A tryptophan on one of the target's helices lies at the heart of this binding site, with nonpolar side chains beside it and glutamates nearby. The target is a CinA C-terminal domain-containing protein from Lactobacillaceae, and the binder is a helical minibinder of 66 residues.

Target sequence: MTLEQKLVNELIKRHITITAAESLTAGQFQSTLGNVAGVSEVFEGGFVTYSNKVKEQLLNIPSEVIEENGVVSEPTAIWMANQARSIMKKDLGVSFTGVAGPDELEGNPAGTVWIGIAYGTQQTFAKEFHFSGERNAIRKASVDAGLQMALDAIHN

Starting binder: EEDEGFTDEELEREIAELERETPKDDEEMREQLSFVKALYKAGTPGAKRIALRMVRRALRILRRRR

Backbone model:
């Protein structure tokens, strides 16, 4: 059973709804959820916020969060997850911001990714990852890590 | 900056105040409380400053309901 099948099955079983805000993964996390039959029971949509401006416009992230902390950062990932969840009125928000490469960004090498979780009234946090490989490998690894973090959050 | 001068203890106190004043069944406000705590834990001056503004706004909202 794939990670996304495990996650969607558990979400349906527990009646937990999910959304996401994706930067570097460019919709790949949400597309991966879409591969699972029945996902519409728990997933209605989310965000692809590839630029700083779109993060500010669609997620209402204050510009100073990004300016002061950087777009690839713990506070930005936390804001993205929380705002996606809040705007979509879902139980669980998952966010992705990082450097797919090949170039660095804000002094962060390619493969640096922050993944955020906003779940219920108890779990809002982000984790930093350093993935190897080229662009597509970094994006895929980010999606897999996000799926696992979401599974862990609902099992906690 | 001096006009942004607050201590961790002051922010912690205001977070605790928000927690006490938030009804346990106000799920939306308790989600906001969780978010504020996460920003405080992130530890950067910018994150803490934003957390303080959010706490004060949330307290104003709750107190207007009285």

All structures and outcomes here are computational, so a prediction rather than an assay decides each result.

The binder's second helix lies across the target's I78, W79 and N82 and reaches T121 and T124. Its third helix faces the target's E64 and E68. Below, residues numbered 27 to 53 are the binder's, and those from 62 upward are the target's. Each variant is made from, and compared with, the best design so far, called the template.

Binder E27, in the second helix, only grazes target T121. Is E27Q predicted to give the target a stronger partner than the template?

Result: Yes, a stronger one, and E27Q is carried forward. Glutamine also just grazes T121, so contacts do not explain the gain. Removing a negative charge may help.

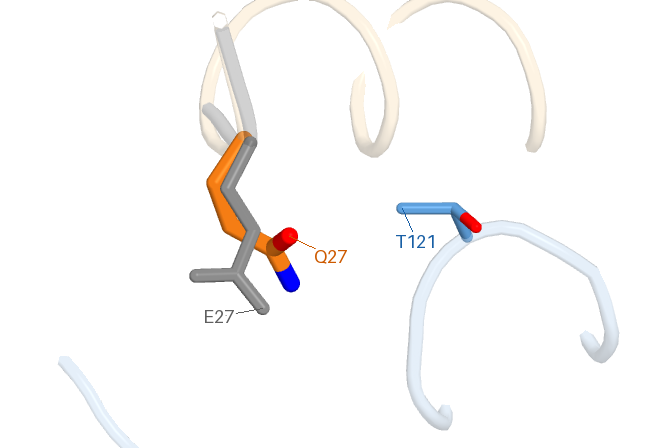
E27Q near T121, with the old side chain gray, the new one orange and target residues blue. Only one of the repeated predictions is pictured each time, with dashes for its possible hydrogen bonds; the text counts only contacts that most of the models share.

Binder R53, in the third helix, forms a salt bridge with target E64. Would the R53F variant be expected to bind less well?

Result: Yes, far less well, and it has no reliable pose. Phenylalanine cannot pair with a carboxylate, so the lost salt bridge is a likely cause.

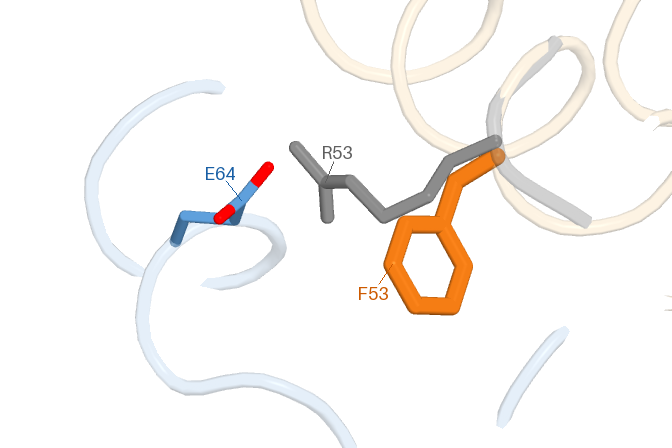
R53F beside target E64, overlaid on the template's pose.

Binder R30, in the second helix, rests against target T121. What is R30M likely to do to predicted binding?

Result: Likely nothing, and the template stays. Methionine rests on T121 too, which suggests that a long side chain serves here with or without a charge.

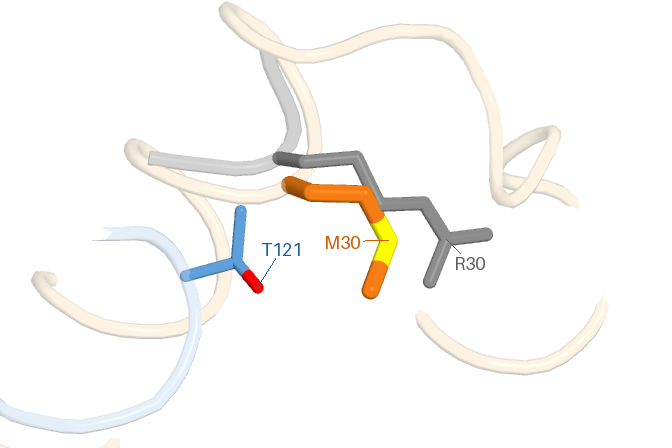
R30M beside target T121.

One turn along, binder S34 touches target T121 and hydrogen-bonds to T124. Does S34E make a stronger partner in the prediction?

Result: No, a weaker one. Glutamate lies against T121 and Q122 but loses the bond to T124, while binder E31 gains a salt bridge with R85. A long, charged side chain may fit poorly beside this target strand.

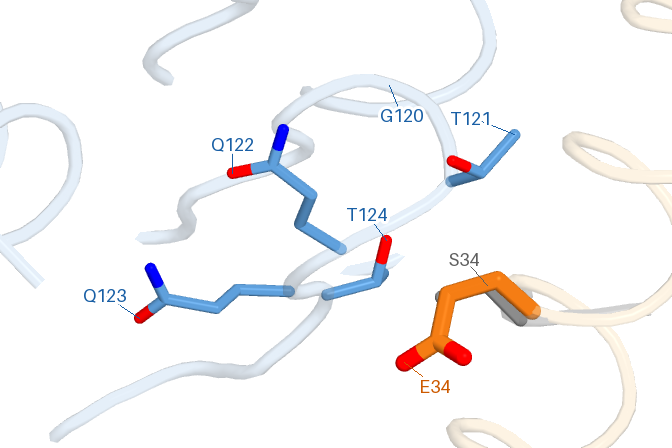
S34E with target residues G120 through T124.

Binder A42, in the second helix, sits against target E74 and P75, and R49, in the third, forms a salt bridge with E68. Would A42I with R49G be expected to bind less well?

Result: Yes, much less well, with no dependable placement on the target. Isoleucine could crowd the contact, while glycine removes a charge pair and tends to loosen a helix. Either may be responsible.

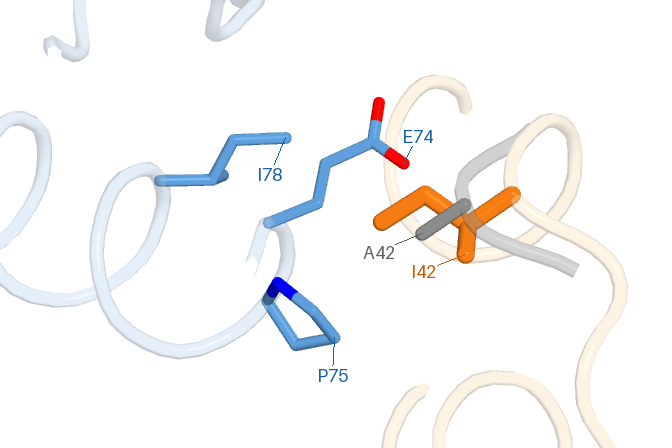
A42I with target E74, P75 and I78.

Binder G46, early in the third helix, brushes target E68. What is G46S likely to do to predicted binding when combined with A42K, at the alanine facing E74 and P75?

Result: Likely diminish it greatly, and the pose becomes uncertain. Lysine might complement E74 in charge yet be too large for the space, but this variant cannot separate the two substitutions.

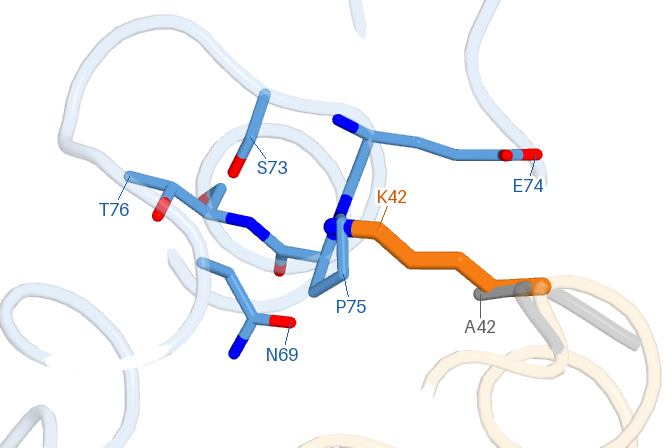
A42K near target N69 and S73 through T76, overlaid on the template's pose.

In the second helix, binder E31 lies against target R85, and A38 against I78 and T124. Is E31Q with A38Y predicted to give a stronger partner?

Result: No, a far weaker one. Q31 still meets R85, but Y38 touches only I78. Binder R30 loses T121, F35 loses I78, and S34 shifts its hydrogen bond from T124 to the backbone of T121. The bulky tyrosine may displace the helix, although E31Q could contribute.

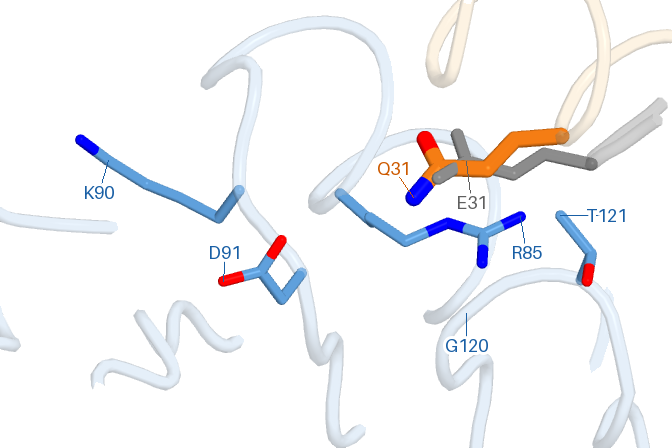
E31Q with target R85, K90, D91, G120 and T121.

Binder S34 touches target T121 and hydrogen-bonds to T124. Would the S34V variant be expected to bind less well?

Result: No, about as well, and serine stays. Valine nestles against T121, Q123 and T124, while binder E31 gains a salt bridge with R85 and contact with G120 and T121. The hydrogen bond seems replaceable by compact packing, which the earlier glutamate could not offer.

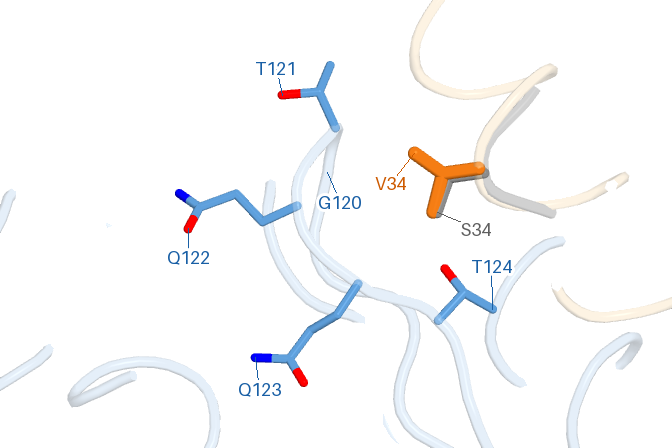
S34V with target residues G120 through T124.

Binder F35, in the second helix, presses against target I78, W79 and N82, while E31 meets R85. What are E31F and F35Y together likely to do to predicted binding?

Result: Likely diminish it sharply, leaving no trustworthy pose. A ring replaces the acid facing R85, and a hydroxyl enters the central contact. Either could be costly.

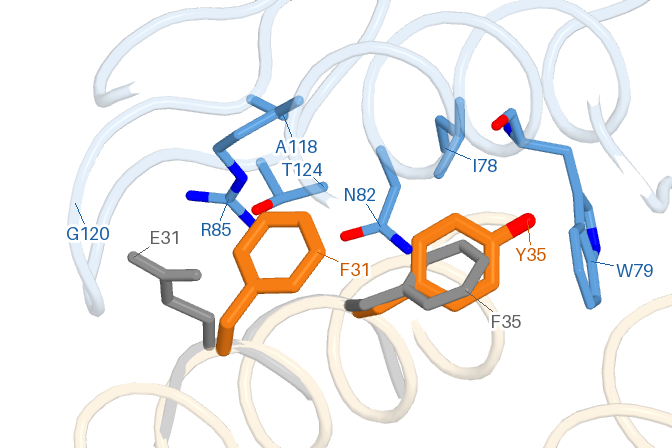
F35Y and E31F near target I78, W79, N82, R85 and T124, overlaid on the template's pose.

Does F35Y alone, at the ring touching target I78, W79 and N82, give a stronger predicted partner?

Result: No, a much weaker one, again without a reliable pose. This substitution could account for the preceding loss by itself. The site probably has no room or bonding partner for the added hydroxyl.

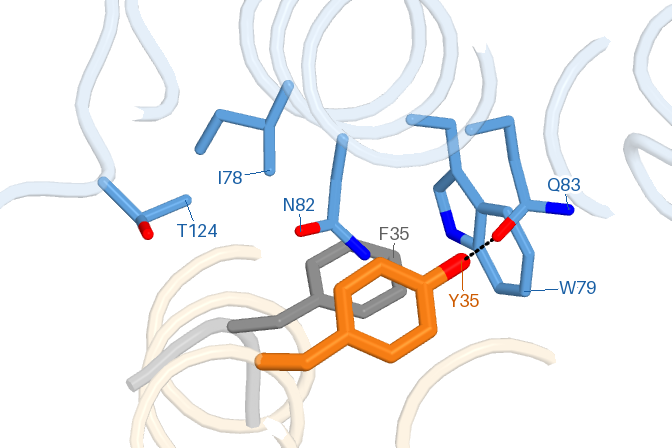
F35Y with target I78, W79, N82, Q83 and T124.

The methyl group of binder A42 touches target E74 and P75. Would the A42G variant be expected to bind less well?

Result: Yes, less well. Glycine leaves P75 and hardly reaches E74. The methyl probably fills a small space, and alanine also supports a helix better than glycine does.

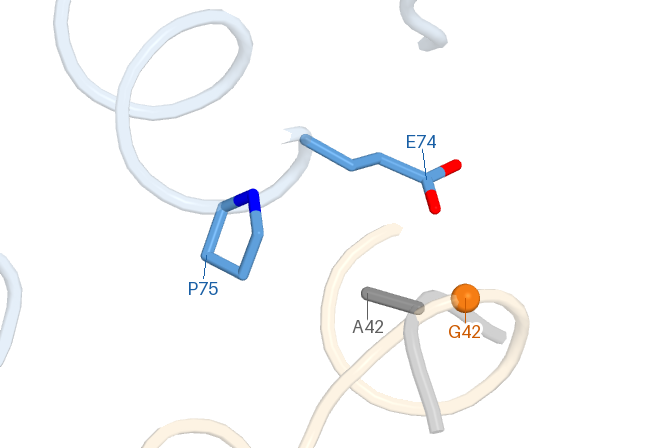
A42G beside target E74 and P75.

What is F35L, at the binder's contact with target I78, W79 and N82, likely to do to predicted binding?

Result: Likely diminish it greatly, with no convincing pose. Leucine is nonpolar but smaller and branched, so hydrophobicity alone appears insufficient.

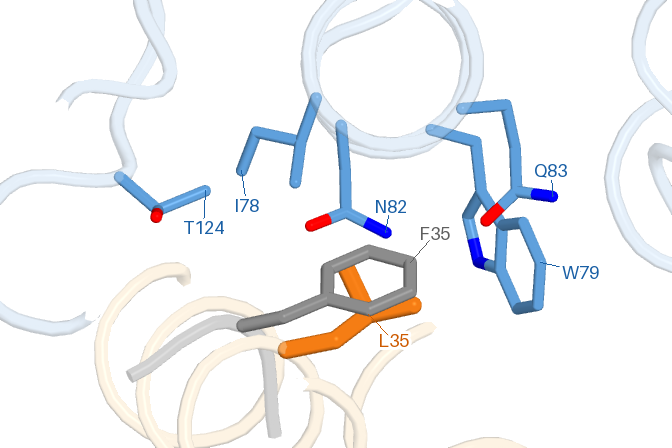
F35L with target I78, W79, N82, Q83 and T124.

Is F35Q, which sets an amide in place of the ring against target I78, W79 and N82, predicted to give a stronger partner?

Result: No, a far weaker one whose placement is uncertain. Glutamine could in principle bond to N82, but it is probably a poor match for the nonpolar faces of I78 and W79.

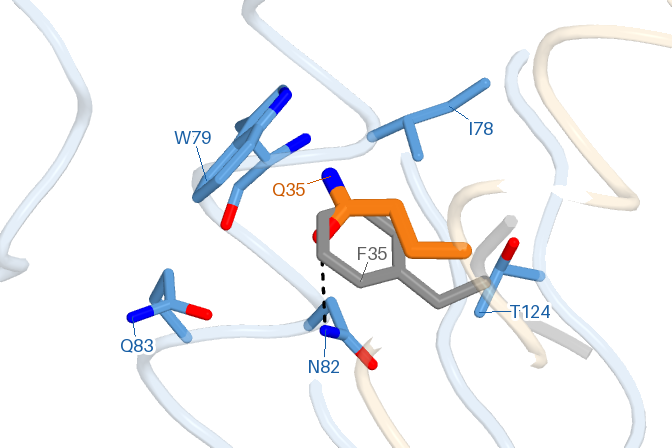
F35Q with target I78, W79, N82, Q83 and T124.

In the third helix, binder G46 brushes target E68, and I50 lies against E64, V65 and W79. Would G46S with I50H be expected to bind less well?

Result: No, it would bind far better, and this variant becomes the template. S46 rests on E68 and hydrogen-bonds to N69. H50 touches P62, E64 and W79 and hydrogen-bonds to E64, while binder T44 gains contact with P75. Both new side chains plausibly satisfy polar groups at the rim of the nonpolar patch, though neither can be credited alone. Serine's presence here also points to lysine as the trouble in the earlier A42K pair.

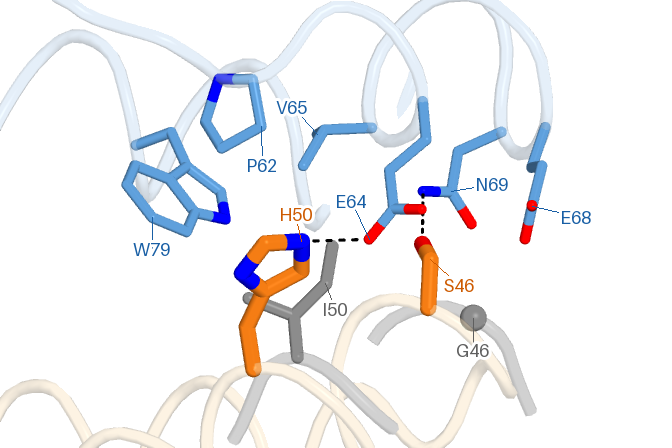
I50H and G46S with target P62, E64, V65, E68, N69 and W79.

In this template, binder A42 touches target E74. What is A42T likely to do to predicted binding?

Result: Likely diminish it a great deal. Threonine reaches both E74 and P75, but binder T44 loses P75. Its branched side chain may disturb the neighboring loop. Taken with the glycine result, this suggests a space sized for a methyl group.

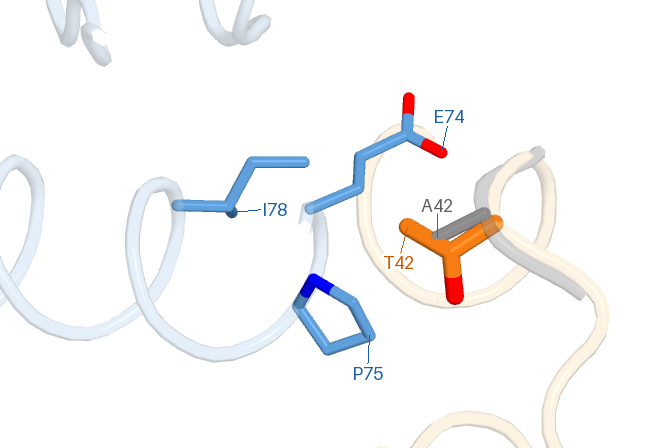
A42T with target E74, P75 and I78.

Binder F35 still lies against target I78, W79 and N82. Does F35M make a stronger partner in the prediction?

Result: No, a much weaker one. Methionine touches the same residues, though binder T44 loses P75. A flexible chain apparently cannot reproduce the fit of a flat, rigid ring.

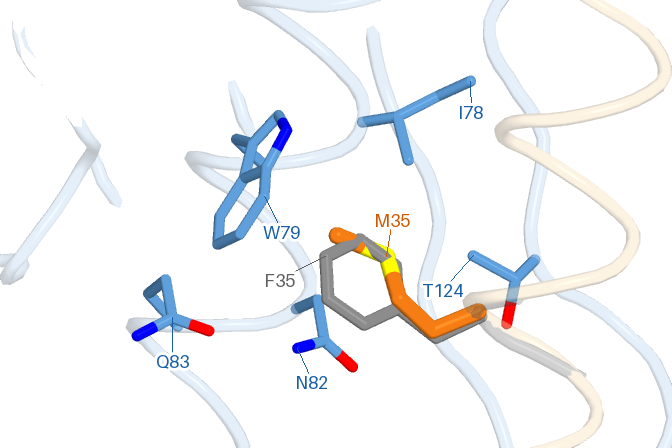
F35M with target I78, W79, N82, Q83 and T124.

In the second helix, binder E28 has no consistent contact with the target, and L39 rests on W79. Would E28K with L39F be expected to bind less well?

Result: Yes, far less well. K28 remains out of steady contact. F39 reaches V65 and P75 as well as W79, but binder T44 loses P75 and H50 no longer packs against E64. The larger ring may push its neighbors aside, although the charge reversal cannot be excluded.

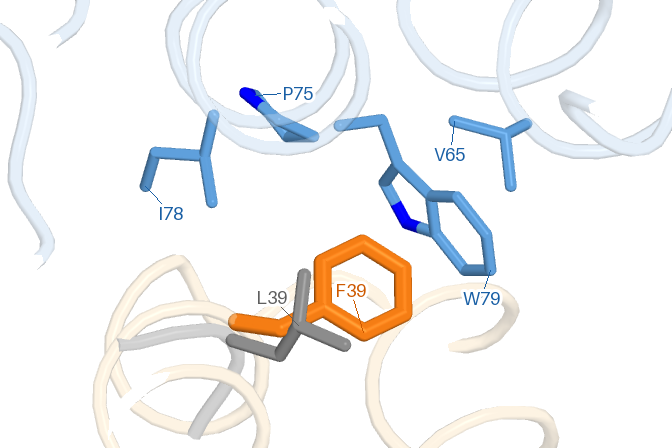
L39F with target V65, P75, I78 and W79.

With S46 and H50 now present, what is F35Q, at the contact with target I78, W79 and N82, likely to do to predicted binding?

Result: Likely diminish it severely, once more without a dependable pose. The added hydrogen bonds at the rim do not seem to compensate for losing the central ring.

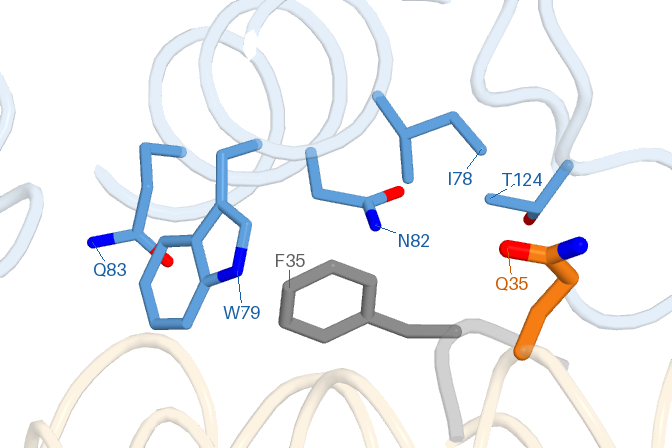
F35Q among target I78, W79, N82, Q83 and T124.

Binder T44, in the loop between the second and third helices, touches target N69 and P75 and hydrogen-bonds to N69. H50 touches P62, E64 and W79 and bonds to E64. Is T44S with H50L predicted to give a stronger partner?

Result: No, a far weaker one. S44 keeps its hydrogen bond but loses its packing. L50 keeps the packing but cannot bond to E64, and binder E31 gains a salt bridge with R85. Either the missing methyl or the missing hydrogen bond could explain the drop.

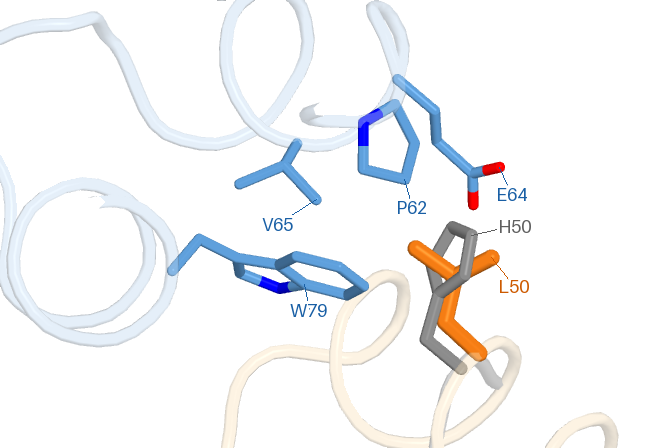
H50L with target P62, E64, V65 and W79.

The best design overall carries E27Q, G46S and I50H. It has a confidently modelled interface and is predicted to bind far better than the starting design.

Final binder: EEDEGFTDEELEREIAELERETPKDDQEMREQLSFVKALYKAGTPSAKRHALRMVRRALRILRRRR

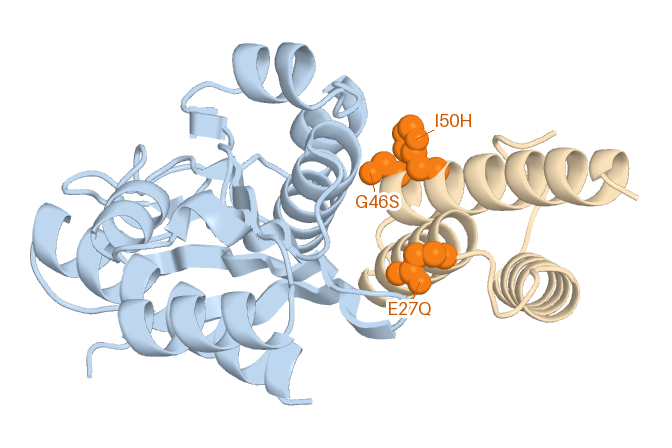
The final complex, with the target pale blue, the binder pale orange and side chains that differ from the start as orange spheres.

The predictions favor a binder with phenylalanine at position 35 against the target's I78, W79 and N82, where tyrosine, leucine, methionine and glutamine all fare much worse. Close by, they favor alanine at 42. Alanine at 38 and leucine at 39 also look worth keeping, although larger residues there appear only in paired substitutions.

Along the target's acidic rim, the predictions favor hydrogen-bond donors and positive charges: S46 and H50 together, bonding to N69 and E64, and R53 paired with E64. T44, bonded to N69, and R49, paired with E64 and E68, belong to the same network, though neither is tested alone. The end facing T121 is more tolerant, accepting arginine or methionine at 30 and serine or valine at 34, and preferring glutamine to glutamate at 27. The changes to avoid are glutamate at 34, removal of the rim's polar partners, and extra bulk around the central ring, where touching more of the target can still mean weaker predicted binding.